# A nanobody interface with nucleoid-associated protein BP1550

The starting design was a nanobody modelled against nucleoid-associated protein BP1550.

Target sequence: MMKGQLAGLMRQAQQMQENMKKAQDALAEIQVEGAAGGGLVKVTMTCRHDVKRVAIDASLLGEDKDMLEDLVAAAFNDALRKAEATSQEKMASVTAGMPLPPGMKLPF

Starting design: QVQLVESGGGLVQPGRSLRLSCAASGYTRRISFMAWYRQAPGKQRELVASILSSGKTKYADSVKGRFTISRDNGKNTVYLQMNSLKPEDTAVYYCNVNDPRYWGQGTQVTVSS

Residues are numbered sequentially along each chain, not by an antibody scheme. CDR1 and CDR2 faced the target's acidic D57, E63, D64 and D70 and its nonpolar L40 and M67. CDR3 met the target loop at G37 and a helical surface bearing L71, D78 and R81. All structures and effects were computed rather than measured, each effect reflecting how a predicted interface was rated.

## CDR2 and the CDR3 edge

The first mutant, L52F, replaced a CDR2 leucine lying against target E63 and M67. The predicted verdict for binding was impairment, and the starting design remained the current lead. No reliable pose emerged to explain the loss.

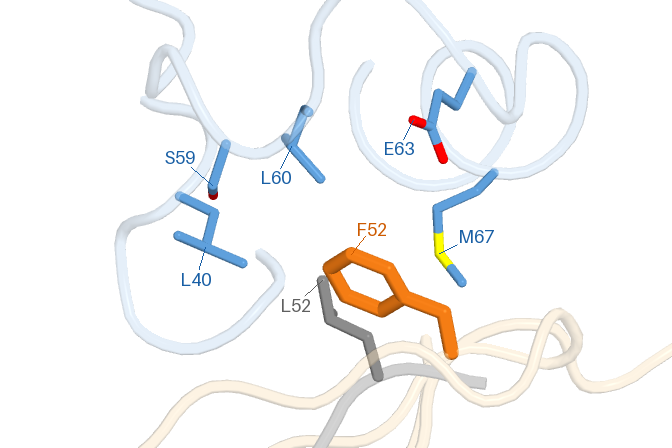
L52F is shown near target L40, E63 and M67, with the old side chain gray, the new one orange and target residues blue. Throughout, dashed lines are the polar contacts of just the one model drawn; the description keeps to bonds found in a majority of the models.

R101F replaced a CDR3 arginine that rested against the like-charged target R81. Predicted affinity rose, and the mutant became the current lead. F101 still lay against R81, probably keeping the packing without the repulsion. In CDR1, R30 exchanged its salt bridge with target D64 for bridges with D66 and D70.

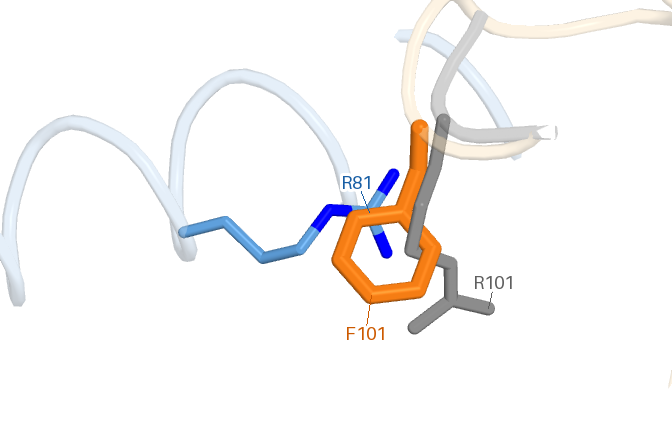
R101F is shown beside target R81.

L52V shortened the side chain touching target E63 and M67. When it was modelled, the complex was destabilized, so leucine stayed. V52 reached only M67, suggesting that valine covered too little of this surface.

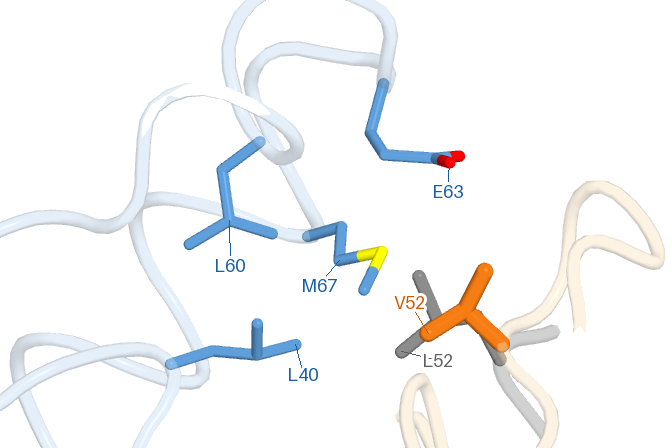
L52V is shown with target L40, L60, E63 and M67.

S53I altered a CDR2 serine that only grazed target M67. Predicted binding stayed about level, and the change was not kept. Isoleucine also just brushed M67, so its extra nonpolar surface apparently went unused.

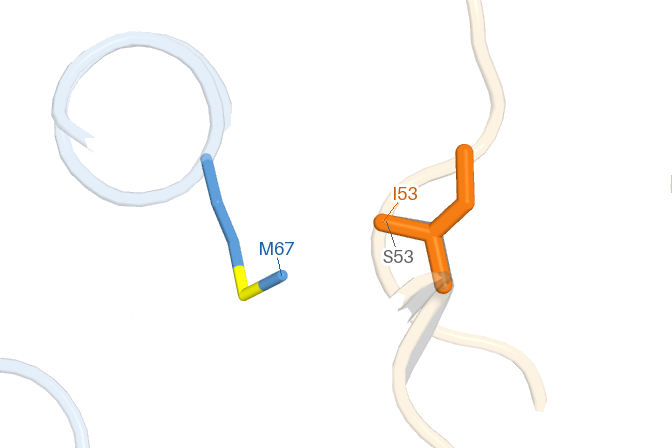
S53I is shown beside target M67.

## The three loops and the acidic patch

One mutant combined S32K, L52F and N98G. In CDR1, S32 had touched target M67 and hydrogen-bonded to D70, while L52 lay against target E63 and M67. In CDR3, N98 had touched target L71 and shared a backbone hydrogen bond with G37. The calculation suggested better binding, and all three changes entered the current lead.

In a shifted pose, K32 formed salt bridges with target D64 and D66, F52 spanned target L40, S59, E63 and M67, and G98 kept the backbone bond. Charge pairing, broader packing and room at position 98 may all have helped, but none could be credited separately. L52F alone had hurt the starting design, so its effect seemed to depend on its surroundings.

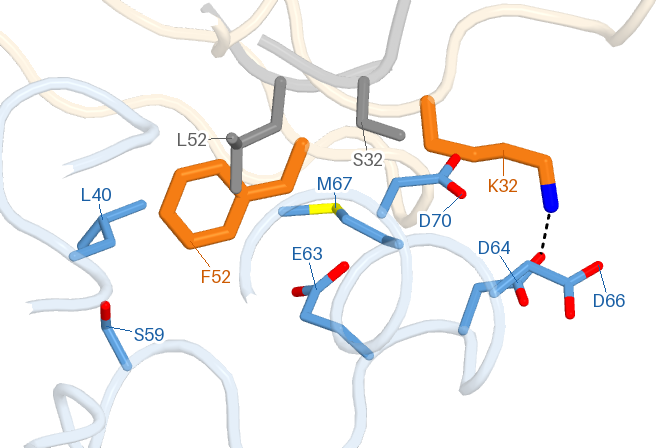
L52F and S32K are shown with target L40, S59, E63, D64, D66, M67 and D70.

S54R replaced a CDR2 serine that hydrogen-bonded to target E63 through both backbone and side chain. The mutant showed rough parity in predicted affinity with the current lead and was set aside. R54 merely skimmed target G62, E63 and D64, forming no salt bridge despite the nearby acids.

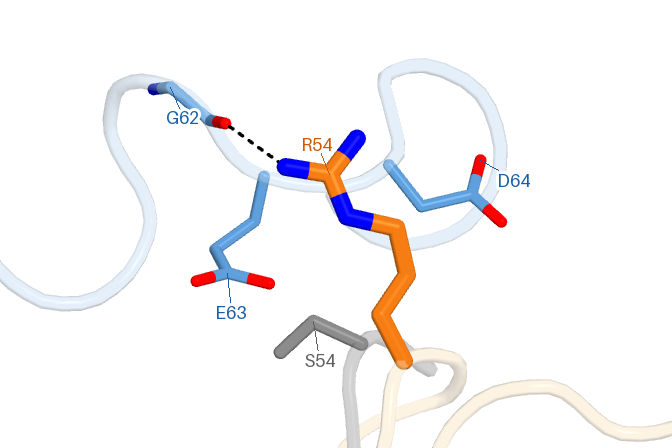
S54R is shown with target G62, E63 and D64.

S53E, S54P and F101Y together altered both serines bonded to target E63 and the ring resting on target R81. The computed verdict was impaired binding, and none was retained. E53 placed a negative charge near E63, P54 made no consistent contact, and Y101 stayed against R81. Repulsion and lost hydrogen bonds were plausible causes, though the changes were not separated.

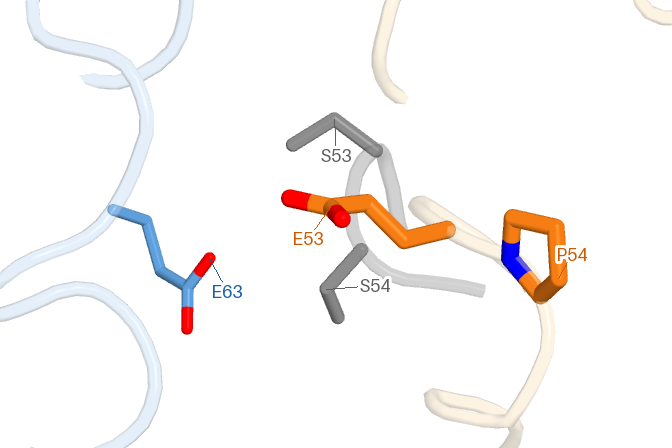
S53E and S54P are shown near target E63, with the old binder laid onto the new pose.

## Around the target's glycine-rich loop

G98S added a small side chain where the binder's backbone bonded to target G37. Predicted affinity fell sharply, and glycine stayed. The mutant could not be placed with confidence. Since the earlier pose had accommodated asparagine, the shifted one may have required glycine's small size or backbone freedom.

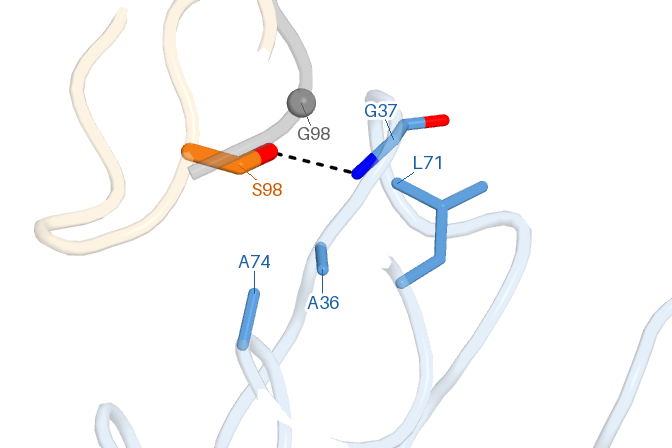
G98S is shown with target A36, G37, L71 and A74.

K58L replaced a CDR2 lysine in marginal contact with target L40, D57 and S59. The modelled complex was about as stable as before, and the change was not adopted. L58 settled against L40 and S59, but binder S53, S54 and K56 each lost a polar contact with target E63, perhaps cancelling the gain.

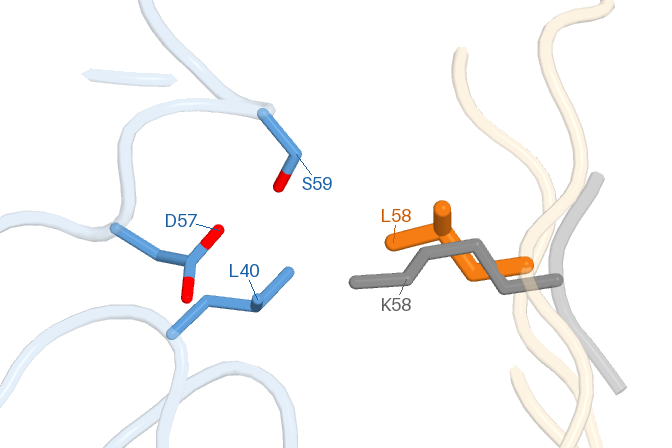
K58L is shown with target L40, D57 and S59.

G98D put an acid in place of the glycine bonded to target G37. Predicted binding went down steeply, leaving the current lead unchanged. No dependable pose was found, although crowding and added negative charge near an acidic surface were possible causes.

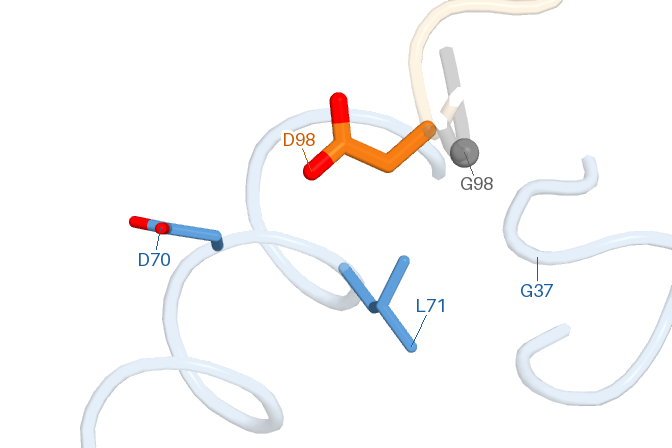
G98D is shown with target G37, D70 and L71.

F33L, S54P and F101Y came as one mutant. F33 in CDR1 had covered target G37, L40, M67 and L71, S54 had bonded to target E63, and F101 had leaned on target R81. Modelling suggested poorer binding, and the set was dropped. L33 reached only G37 and L71, P54 scarcely met E63, and Y101 kept its contact. Reduced packing may have contributed, but S54P and F101Y also appeared in the earlier losing combination, so F33L could not be singled out.

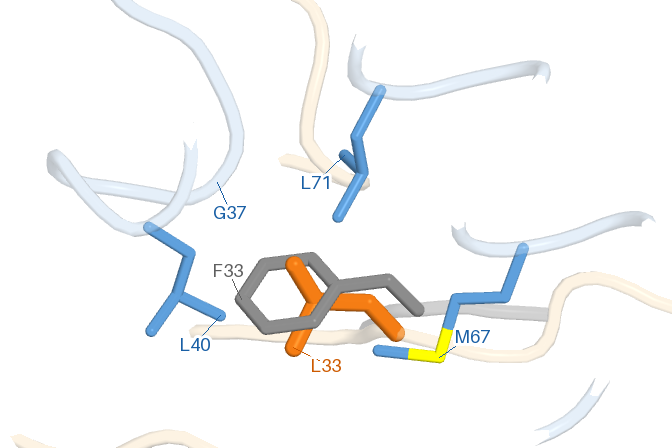
F33L is shown with target G37, L40, M67 and L71.

## The CDR2 serines and the CDR3 backbone

S53A removed a hydroxyl that hydrogen-bonded to target E63. Expected affinity was on a par with that of the current lead, which kept its serine. A53 rested against target D64 and F52 reached target L60, possibly offsetting the polar contacts lost across CDR2.

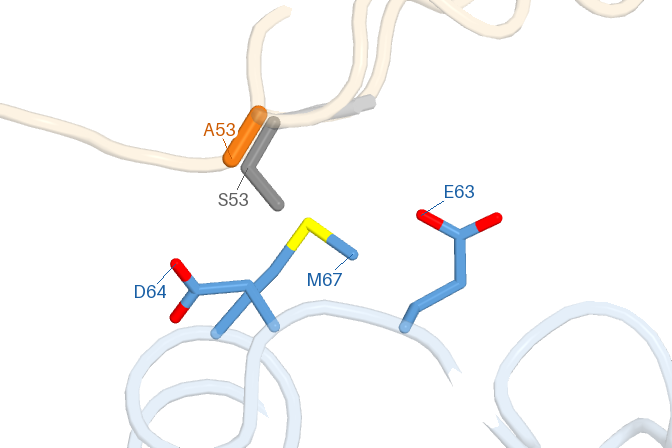
S53A is shown with target E63, D64 and M67.

G98L introduced a bulky nonpolar side chain at the backbone contact with target G37. The predicted result was severe impairment, and the change was discarded. L98 touched target D70, the G37 bond disappeared, and binder D99 lost contact with target A74. Serine, aspartate and leucine had all fared badly, pointing to a limit of space or backbone shape more than polarity.

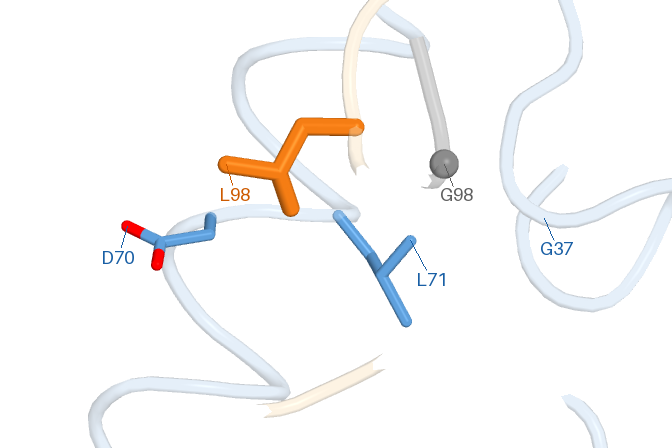
G98L is shown with target G37, D70 and L71.

S54H placed a ring where serine made two hydrogen bonds to target E63. Computed affinity fell, so serine stayed. H54 lay against E63 without either bond, and binder K56 lost its bond to the backbone of target S59. Arginine had given up the same E63 bonds at no clear cost, so their loss alone did not explain the decline.

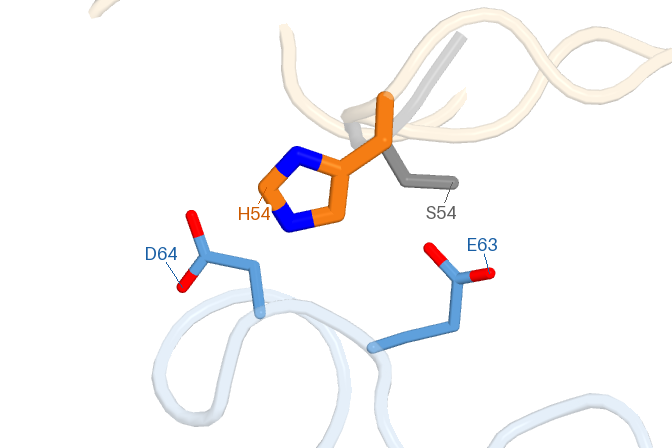
S54H is shown with target E63 and D64.

## CDR1 and CDR2 around target M67

K32R exchanged the lysine that paired with target D64 and D66 and touched M67. Predicted binding stayed put, and lysine was retained. R32 preserved those contacts and added packing against D66, suggesting that positive charge mattered more than which residue supplied it.

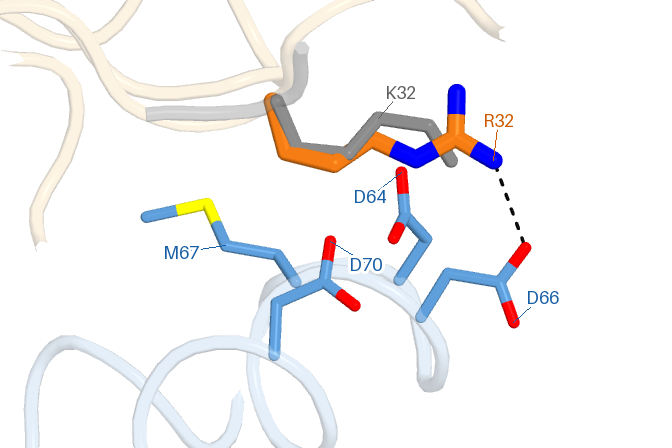
K32R is shown with target D64, D66, M67 and D70.

F33Y added a hydroxyl to the ring covering target G37, L40, M67 and L71. When it was modelled, the complex was stabilized, and the mutant became the current lead. Y33 kept that packing and hydrogen-bonded to the G37 backbone, a likely source of the gain, since glycine leaves its backbone accessible. Binder S53 also gained packing against target D64 and M67.

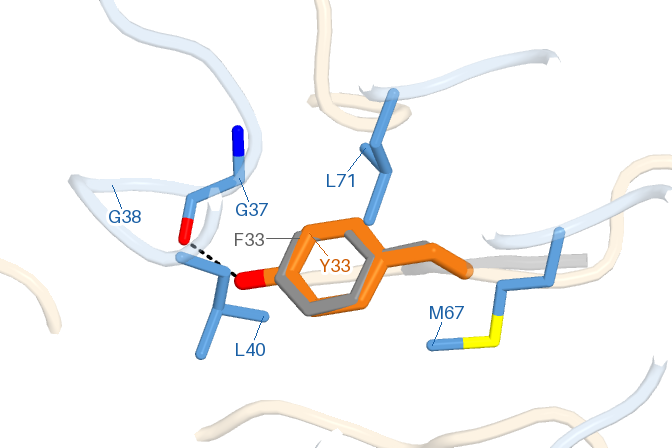
F33Y is shown with target G37, G38, L40, M67 and L71.

Y33P, F52Y and S54N jointly altered the tyrosine bonded to target G37, the phenylalanine spanning target L40, S59, E63 and M67, and a serine bonded to E63. The calculation suggested far poorer binding, and the current lead stood. No trustworthy pose remained. Losing the Y33 ring was a plausible cause, but the other changes may have contributed.

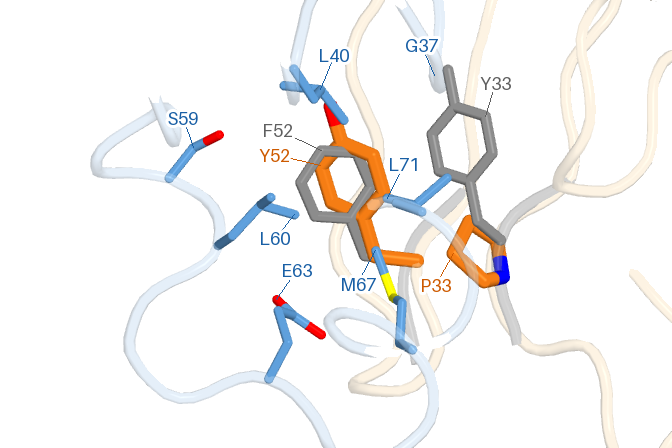
Y33P and F52Y are shown near target G37, L40, E63, M67 and L71, with the mutant laid onto the earlier design's pose.

## The interface as a whole

The best design carried S32K, F33Y, L52F, N98G and R101F. It was predicted to bind far better than the starting design, with moderate confidence in the modelled interface.

Final design: QVQLVESGGGLVQPGRSLRLSCAASGYTRRIKYMAWYRQAPGKQRELVASIFSSGKTKYADSVKGRFTISRDNGKNTVYLQMNSLKPEDTAVYYCNVGDPFYWGQGTQVTVSS

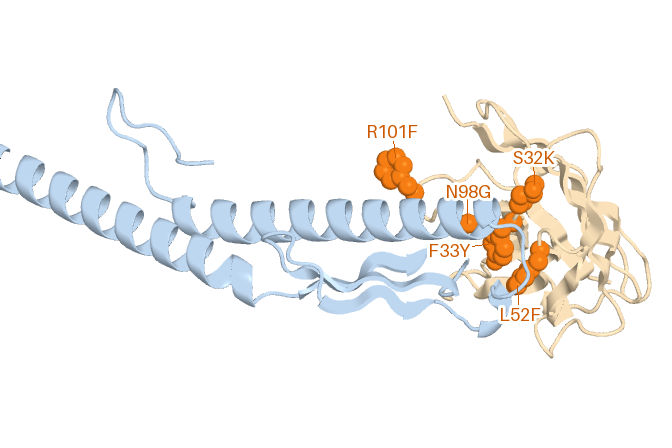
The final complex is shown with the target pale blue, the binder pale orange and side chains that differ from the start as orange spheres.

The predictions favored aromatic residues at binder positions 33 and 52 over target L40 and M67. Tyrosine at 33 added a bond to target G37, whereas phenylalanine at 52 succeeded only alongside K32 and G98. A positive side chain at 32, either lysine or arginine, suited target D64 and D66. In CDR3, the preferred arrangement was glycine at 98 against the target loop, with D99 and an uncharged ring at 101 meeting target R81.

Binder positions 53 and 58 tolerated nonpolar replacements, and nothing tried at 54 improved on serine bonded to target E63. The predictions argued against a side chain at 98 in the shifted pose, valine at 52, histidine at 54 and arginine at 101. Less certainly, because these came only in combinations, they also disfavored an acid at 53, proline at 54 and loss of the ring at 33.